The target is an ABM domain-containing protein. Its site combines a helical stretch, carrying both nonpolar and charged side chains, with a largely nonpolar patch on neighboring strands. The binder is an antibody Fv with heavy and light chains.

Target sequence: MILIVVKFPIKPEYADEWPELSREFTEATRAEPGNKWFDWSRSIEDPNTYVLVEAFDDDAAEAHVTAPHFKQAQQELPKYLQRTPDVINTTVDGDSWSELGEFRVD

Starting Fv: VH: EVQLQQSGPELVKPGASVKISCKASGYDDNFYVMHWVKQSHGKSLEWVGYTFSLGGLTGYNQKFKSKATLTLDNSSRTAYMELRSLTSEDSAVYYCVRQSLRADEDGLFYWGQGTTLTVSS VL: DIKMTQSPSSMYASLGERVTITCKASQGDPEGSSWFQQKPGKSPKTLIYRLSTLKDGVPSRFSGSGSGQDYSLTISSLEYEDMGIYYCLQLSGFRVTFGAGTKLELK

Folding the sequences together gives this model.
Amino acid sequence: MILIVVKFPIKPEYADEWPELSREFTEATRAEPGNKWFDWSRSIEDPNTYVLVEAFDDDAAEAHVTAPHFKQAQQELPKYLQRTPDVINTTVDGDSWSELGEFRVD
Amino acid sequence: EVQLQQSGPELVKPGASVKISCKASGYDDNFYVMHWVKQSHGKSLEWVGYTFSLGGLTGYNQKFKSKATLTLDNSSRTAYMELRSLTSEDSAVYYCVRQSLRADEDGLFYWGQGTTLTVSS
Amino acid sequence: DIKMTQSPSSMYASLGERVTITCKASQGDPEGSSWFQQKPGKSPKTLIYRLSTLKDGVPSRFSGSGSGQDYSLTISSLEYEDMGIYYCLQLSGFRVTFGAGTKLELK
Repeated sequence: MILIVVKFPIKPEYADEWPELSREFTEATRAEPGNKWFDWSRSIEDPNTYVLVEAFDDDAAEAHVTAPHFKQAQQELPKYLQRTPDVINTTVDGDSWSELGEFRVD
Repeated sequence: EVQLQQSGPELVKPGASVKISCKASGYDDNFYVMHWVKQSHGKSLEWVGYTFSLGGLTGYNQKFKSKATLTLDNSSRTAYMELRSLTSEDSAVYYCVRQSLRADEDGLFYWGQGTTLTVSS
Repeated sequence: DIKMTQSPSSMYASLGERVTITCKASQGDPEGSSWFQQKPGKSPKTLIYRLSTLKDGVPSRFSGSGSGQDYSLTISSLEYEDMGIYYCLQLSGFRVTFGAGTKLELK
């Protein structure tokens, strides 16, 4: 699977609104047949930063970046950002989360 | 503006393999598509295939699937095309071509300078 | 796969003349069409992308248009520097198909 992690630095005046501002992009991406997950988290260390963890099937990258909702997000979302987001991506063997047994909960 | 620098001319013998490189510089998006295009003297352009930086996805023109291998090194922003079992029919100018995925330039192509391949005994 | 039929294969035109070159695609989105120019010994140069969007720095005498699967490149008033070979292309996702080219020569 393809794993992508993105740090979105949101302008302070929009940081609390970011879940609503990104909602259409999020919902449309989750509806893609090749999307495995598309999960937002707010950084504890910097509350103006949201971290996006997304995963796709190995052959789904073209459909994602050519989708109308991706193009729309490219045009609409940057005005809410302090700066260009940071991204790391990789290909990972497997297709699901595994349990962290060192932190087992009964 | 994105600039594409291809490796220099190649003179090779029939039956050999060759690997042509294309390095991108300038303003680069993290997600990019690199195409390869063959132009024989007096002939139209032929699309060979692409590499995509996300997931290492590749696609080929069926005509070139047994001839070419396309790879991408994301850390160096360098695309490669290997041509194998060379014959005189493989003599051509080969271009790398970057397809923009930016919303303001969606579908805009940036062309490399070309690499001349001559296959001669 | 998409087939591109470009016409004419060659033409002569006079300075100041309006020139039109056409392509027909077998399928695909009209917004995936582009036009580029190649002069002898040079790399291709994009003129028009996304059917009708003029690339920055390309003279305004160039325009692109289309309807259905038919696309046109128009030069409103031919100049000496416009001599060369013109190609159409169709882009569908990451797949590319080229037209056969049109050689434009001064009359």

Every structure and outcome here reflects a computational prediction, not a laboratory measurement. Numbering runs sequentially along each chain, and each variant is compared with the baseline, the best design so far.

Initially, heavy Phe52 rests on target Ala61 and Val65, while heavy Leu54 meets target Ile2, Ile4, Ala61 and Asn89. Heavy CDR3 reaches target Lys71, Gln74 and Gln75. Light Phe94 covers target Glu62, Val65 and Thr66.

## Variant 1

What happens when heavy Asn30Arg joins heavy Phe52Thr?

Predicted binding is far weaker. Heavy Asn30 originally lies against target Val87, and heavy Phe52 against target Ala61 and Val65, but the variant cannot be placed reliably. Threonine may cover too little nonpolar surface, or arginine may crowd the strand. Neither is kept.

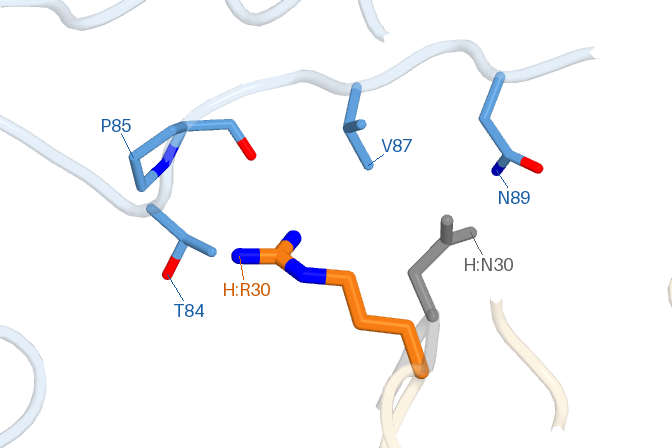
Heavy Asn30Arg is overlaid on the earlier pose, with the old side chain gray, the new one orange, and target Thr84, Pro85, Val87 and Asn89 blue. Throughout, dashed lines are the polar contacts of just the one model drawn; the discussion ignores those that don't recur across predictions.

## Variant 2

How do heavy Phe52Ala and light Phe94Leu fare together?

The calculation strongly disfavors them, and the baseline stands. Both original rings touch target Val65, and without them no dependable pose emerges. Lost nonpolar coverage is a plausible cause, though the two effects cannot be separated.

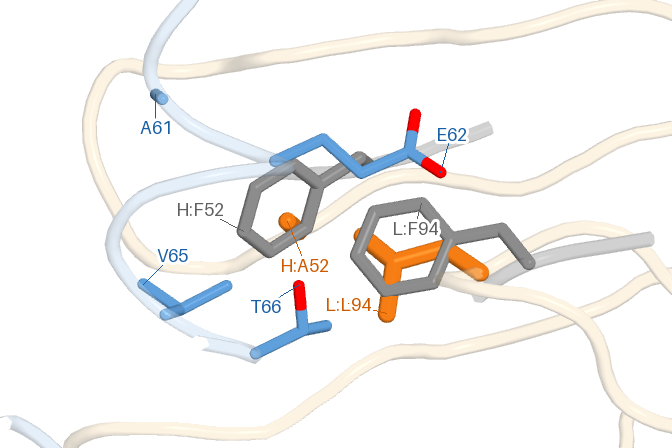
Light Phe94Leu and heavy Phe52Ala appear with target Ala61, Glu62, Val65 and Thr66.

## Variant 3

What does heavy Phe52Trp do alone?

It makes predicted binding much weaker and is dropped. Phenylalanine fits against target Ala61 and Val65, whereas tryptophan leaves the complex uncertain. Both are aromatic, so the likely problem is limited room beside the helix.

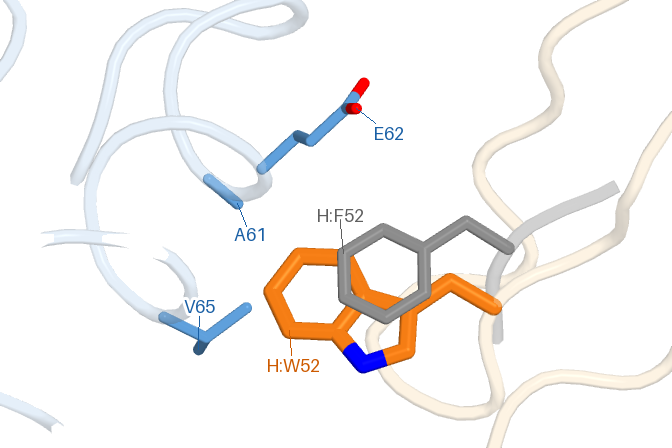
Heavy Phe52Trp is shown beside target Ala61, Glu62 and Val65.

## Variant 4

What follows from heavy Ser53Gly with light Phe94Trp?

This pair is sharply disfavored by the calculation and discarded. In the baseline, heavy Ser53 only grazes target Asn89, while light Phe94 lies on the helix, its backbone hydrogen-bonded to target Glu62. The new contacts are uncertain. Glycine might loosen its loop, or tryptophan might be too bulky.

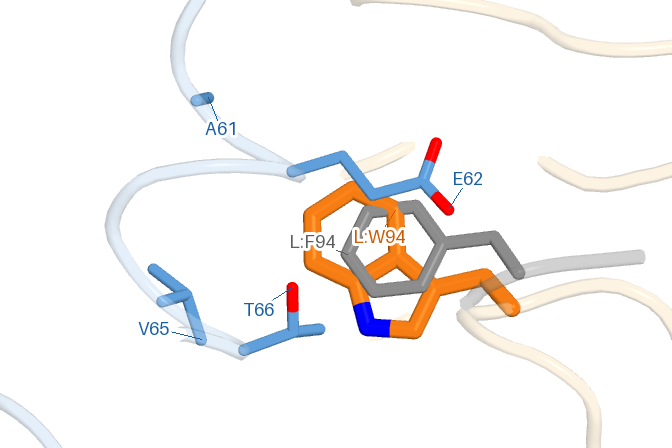
Light Phe94Trp is drawn with target Ala61, Glu62, Val65 and Thr66.

## Variant 5

Where do heavy Ser53Asp and heavy Leu57Gly leave the design?

Predicted binding is about the same, so the baseline stays. Their faint contacts, with target Asn89 and Glu62 respectively, fade. Heavy Tyr50 gains a hydrogen bond to target Glu62, while heavy Ala103 loses its backbone bond to target Gln74 and its contact with target Gln75. These shifts may cancel.

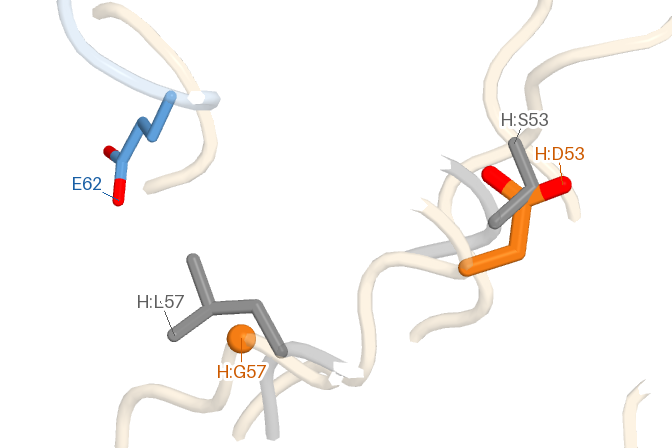
Heavy Leu57Gly and Ser53Asp appear with target Glu62.

## Variant 6

How does the interface respond to heavy Phe52Ile plus heavy Asp106Glu?

Modelled binding becomes far weaker, and both are dropped. Heavy Asp106 forms a salt bridge with target Lys71 in the baseline, but the variant has no trustworthy placement. Glutamate's extra length could misalign that pairing, or isoleucine, branched near its backbone, could fit poorly against target Ala61 and Val65.

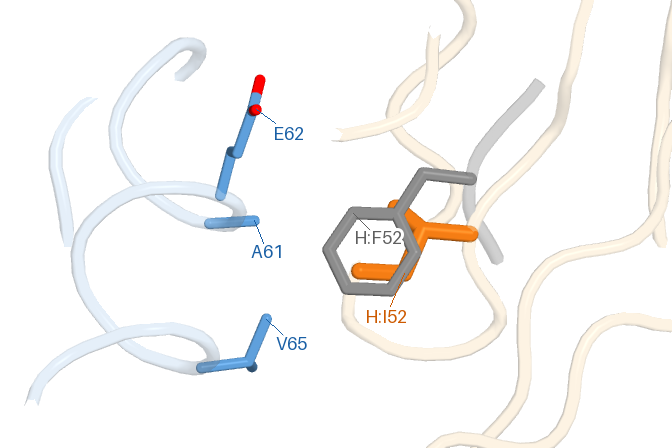
Heavy Phe52Ile is pictured with target Ala61, Glu62 and Val65.

## Variant 7

What comes of heavy Leu54Ile with light Phe94Leu?

Predicted binding is much weaker, leaving the baseline unchanged. Heavy Leu54 nestles among target Ile2, Ile4, Ala61 and Asn89, and light Phe94 covers the helix, but neither replacement can be located confidently. Isoleucine matches leucine in size, so any harm it does probably comes from shape.

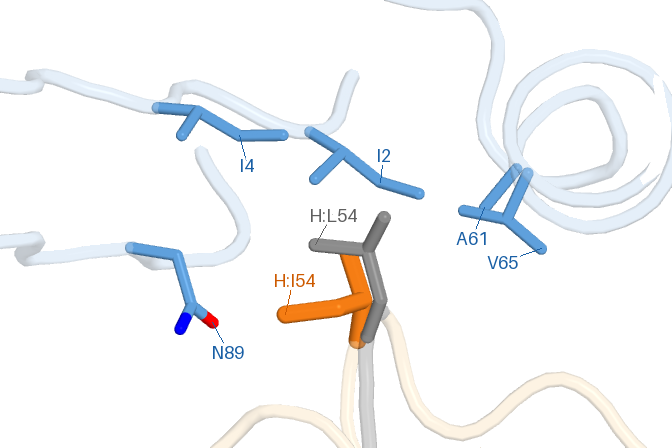
Heavy Leu54Ile appears among target Ile2, Ile4, Ala61, Val65 and Asn89.

## Variant 8

How do heavy Phe52Leu and light Gly93Lys compare with the baseline?

Predicted binding is stronger, and both carry forward. Heavy Leu52 retains contact with target Ala61 and Val65. Light Lys93 lies against target Glu62, which glycine only brushes, and their opposite charges may help.

Elsewhere, heavy Phe31 and Leu54 reach target Val65, and heavy Ala103 meets target Lys71. Light Phe94 loses its contact with target Val65 and its backbone bond to target Glu62, and heavy Leu101 loses its bond to target Gln74. The interface seems to resettle, and neither mutation earns sole credit.

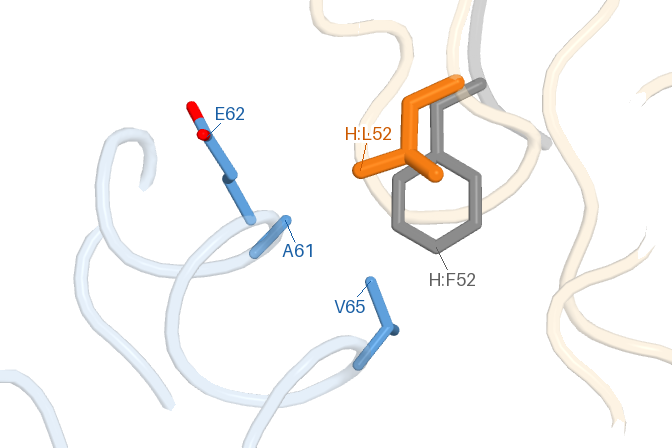
Heavy Phe52Leu is shown with target Ala61, Glu62 and Val65.

## Variant 9

What is the effect of heavy Leu54Ala with heavy Gly55Met?

The calculation heavily disfavors the pair, which is set aside. No reliable pose remains. Alanine probably cannot span the target's strands and helix as heavy Leu54 does, and methionine may crowd the spot where heavy Gly55 skims target Ile2 and Thr91.

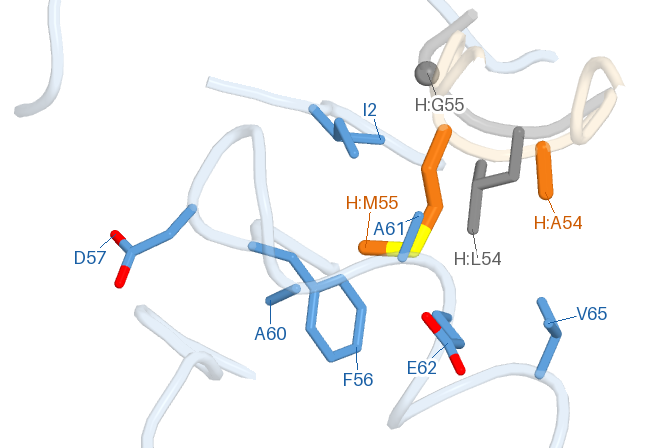
Heavy Gly55Met and Leu54Ala are overlaid on the earlier pose, with target residues including Ile2, Ala61 and Val65.

## Variant 10

What does heavy Leu57Asn change?

It strengthens predicted binding and enters the baseline. Leucine only brushes target Glu62, whereas asparagine hydrogen-bonds to the backbone of target Asp58. A polar side chain appears to suit this edge better than a nonpolar one with little to cover.

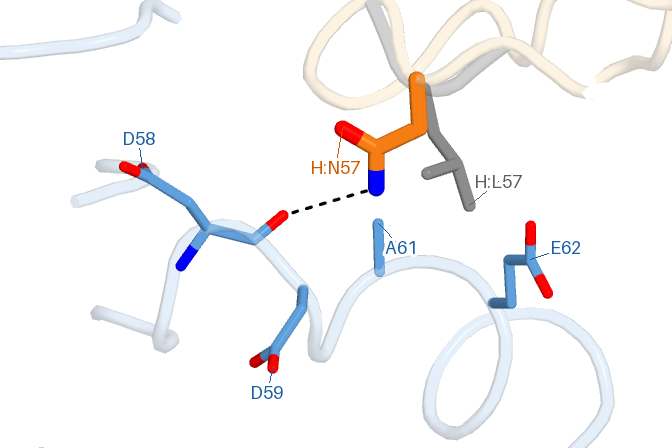
Heavy Leu57Asn appears with target Asp58, Asp59, Ala61 and Glu62.

## Variant 11

How does light Phe94Leu fare by itself?

Predicted binding is essentially unchanged, and phenylalanine stays. Either side chain rests on target Glu62 and Thr66. Hydrogen bonds appear from heavy Asn30 to target Asn89 and from the heavy Leu101 backbone to target Gln74, while heavy Phe31 and Leu54 leave target Val65. This tolerance points toward the heavy mutations as the trouble in variants 2 and 7, although their baseline differs.

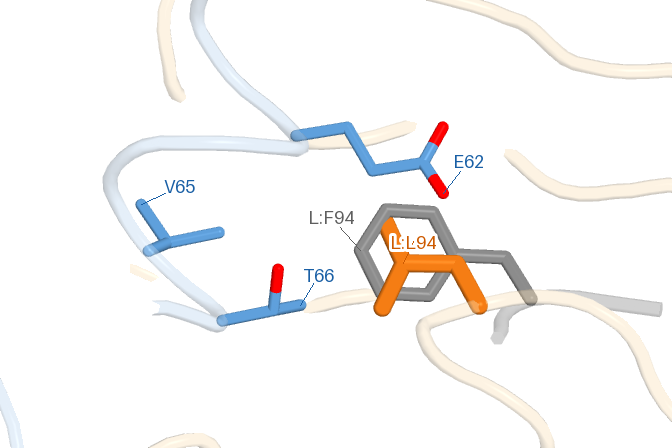
Light Phe94Leu is drawn beside target Glu62, Val65 and Thr66.

## Variant 12

What results from heavy Leu101Met?

Computed binding is far weaker, so leucine remains. Methionine still touches target Val65, but its backbone hydrogen bond moves from target Lys71 to Gln74. Heavy Phe31 and Leu54 lose target Val65, and heavy Ala103 loses target Lys71. The longer side chain may disturb its neighbors, yet variant 11 tolerates similar losses, so contacts explain this only partly.

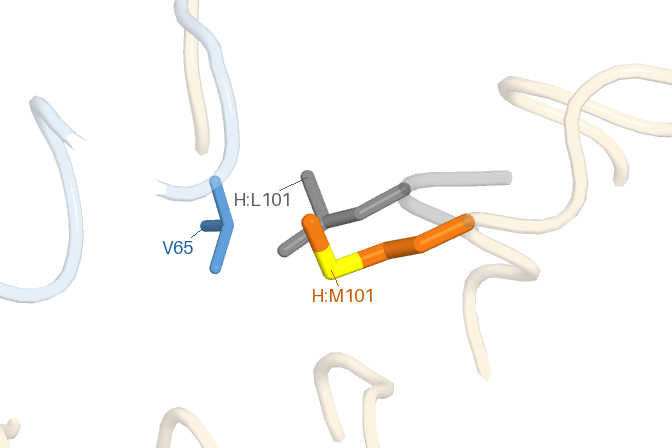
Heavy Leu101Met is shown with target Val65.

## Variant 13

What happens with heavy Leu101Val and light Phe94Arg?

They are strongly disfavored by the calculation and are not retained. Baseline heavy Leu101 touches target Val65, and light Phe94 touches target Glu62 and Thr66, but the variant's arrangement is unresolved. Valine may fall short, or arginine may be a poor substitute for a nonpolar ring despite the nearby negative charge.

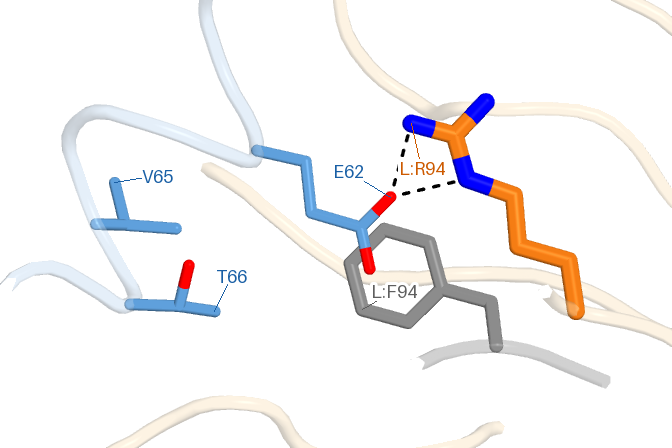
Light Phe94Arg appears beside target Glu62, Val65 and Thr66.

## Variant 14

How does the design take heavy Leu54Lys with light Phe94Met?

Predicted binding weakens greatly, and the baseline holds. No convincing pose is found. Lysine would bring a charge to where heavy Leu54 meets target Ile2, Ile4 and Val65, which is probably costly. Methionine's effect at target Glu62 and Thr66 cannot be judged separately.

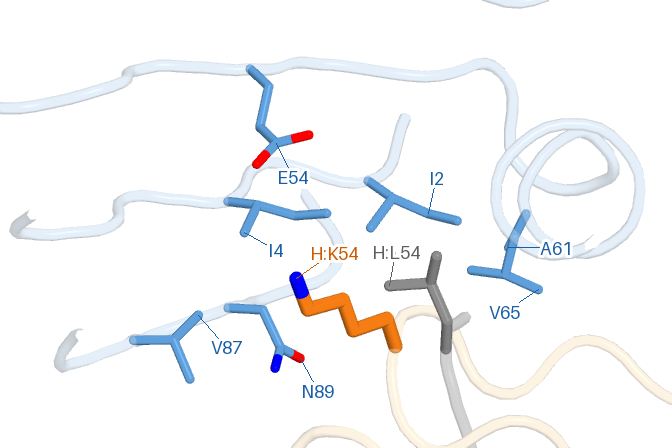
Heavy Leu54Lys is drawn with target residues including Ile2, Ile4, Ala61, Val65 and Asn89.

## Variant 15

What do heavy Asn30Ala and heavy Asn57Ser do together?

The calculation favors them, and both are kept. Heavy Ala30 only grazes target Val87, where asparagine sits more closely. Heavy Ser57 lacks the hydrogen bond to target Asp58 and just brushes target Glu62. These sparser contacts do not explain the gain, but they suggest that bond is dispensable.

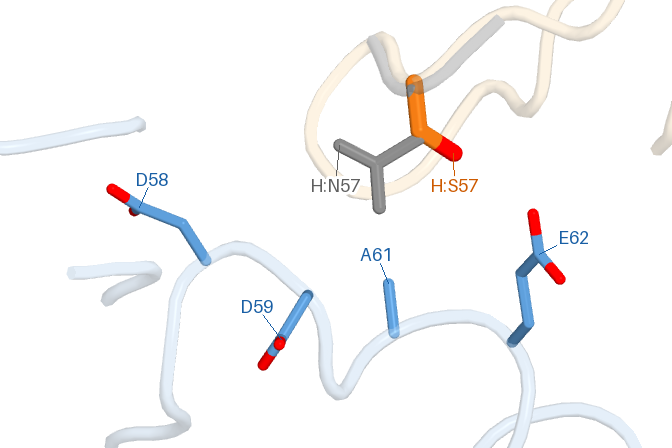
Heavy Asn57Ser is pictured with target Asp58, Asp59, Ala61 and Glu62.

## What the target wants

Variant 15 is the best design overall, carrying heavy Asn30Ala, Phe52Leu and Leu57Ser with light Gly93Lys. Its predicted binding is far stronger than the starting design's, with moderate confidence in the modelled interface.

Final Fv: VH: EVQLQQSGPELVKPGASVKISCKASGYDDAFYVMHWVKQSHGKSLEWVGYTLSLGGSTGYNQKFKSKATLTLDNSSRTAYMELRSLTSEDSAVYYCVRQSLRADEDGLFYWGQGTTLTVSS VL: DIKMTQSPSSMYASLGERVTITCKASQGDPEGSSWFQQKPGKSPKTLIYRLSTLKDGVPSRFSGSGSGQDYSLTISSLEYEDMGIYYCLQLSKFRVTFGAGTKLELK

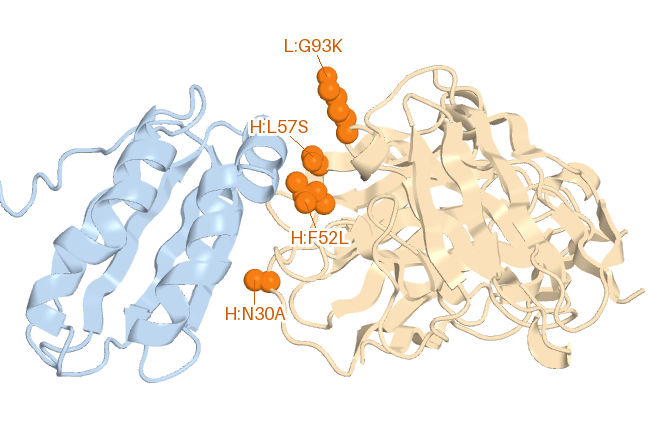
The final complex shows the target in pale blue and the binder in pale orange, with side chains that differ from the start as orange spheres.

The predictions favor a closely fitted nonpolar cluster around target Val65, built from heavy Phe31, Leu52, Leu54 and Leu101. Heavy Leu54 also reaches the target's strands, and heavy Phe31 meets target Phe70. Light position 94 covers target Glu62 and Thr66 with either phenylalanine or leucine.

Polar contacts surround this cluster. Heavy Tyr50 hydrogen-bonds to target Glu62, the heavy Ala103 backbone bonds to target Gln74, and heavy Asp106 pairs with target Lys71. The calculation also favors a small polar residue at heavy 57, while alanine at heavy 30 and lysine at light 93 have support only within pairs.

The clearest predicted choices to avoid are tryptophan at heavy 52 and methionine at heavy 101. Paired mutations also argue, less directly, against replacing heavy Leu54 or putting very small or beta-branched residues at heavy 52. Within this cluster, shape appears to matter as much as nonpolar character.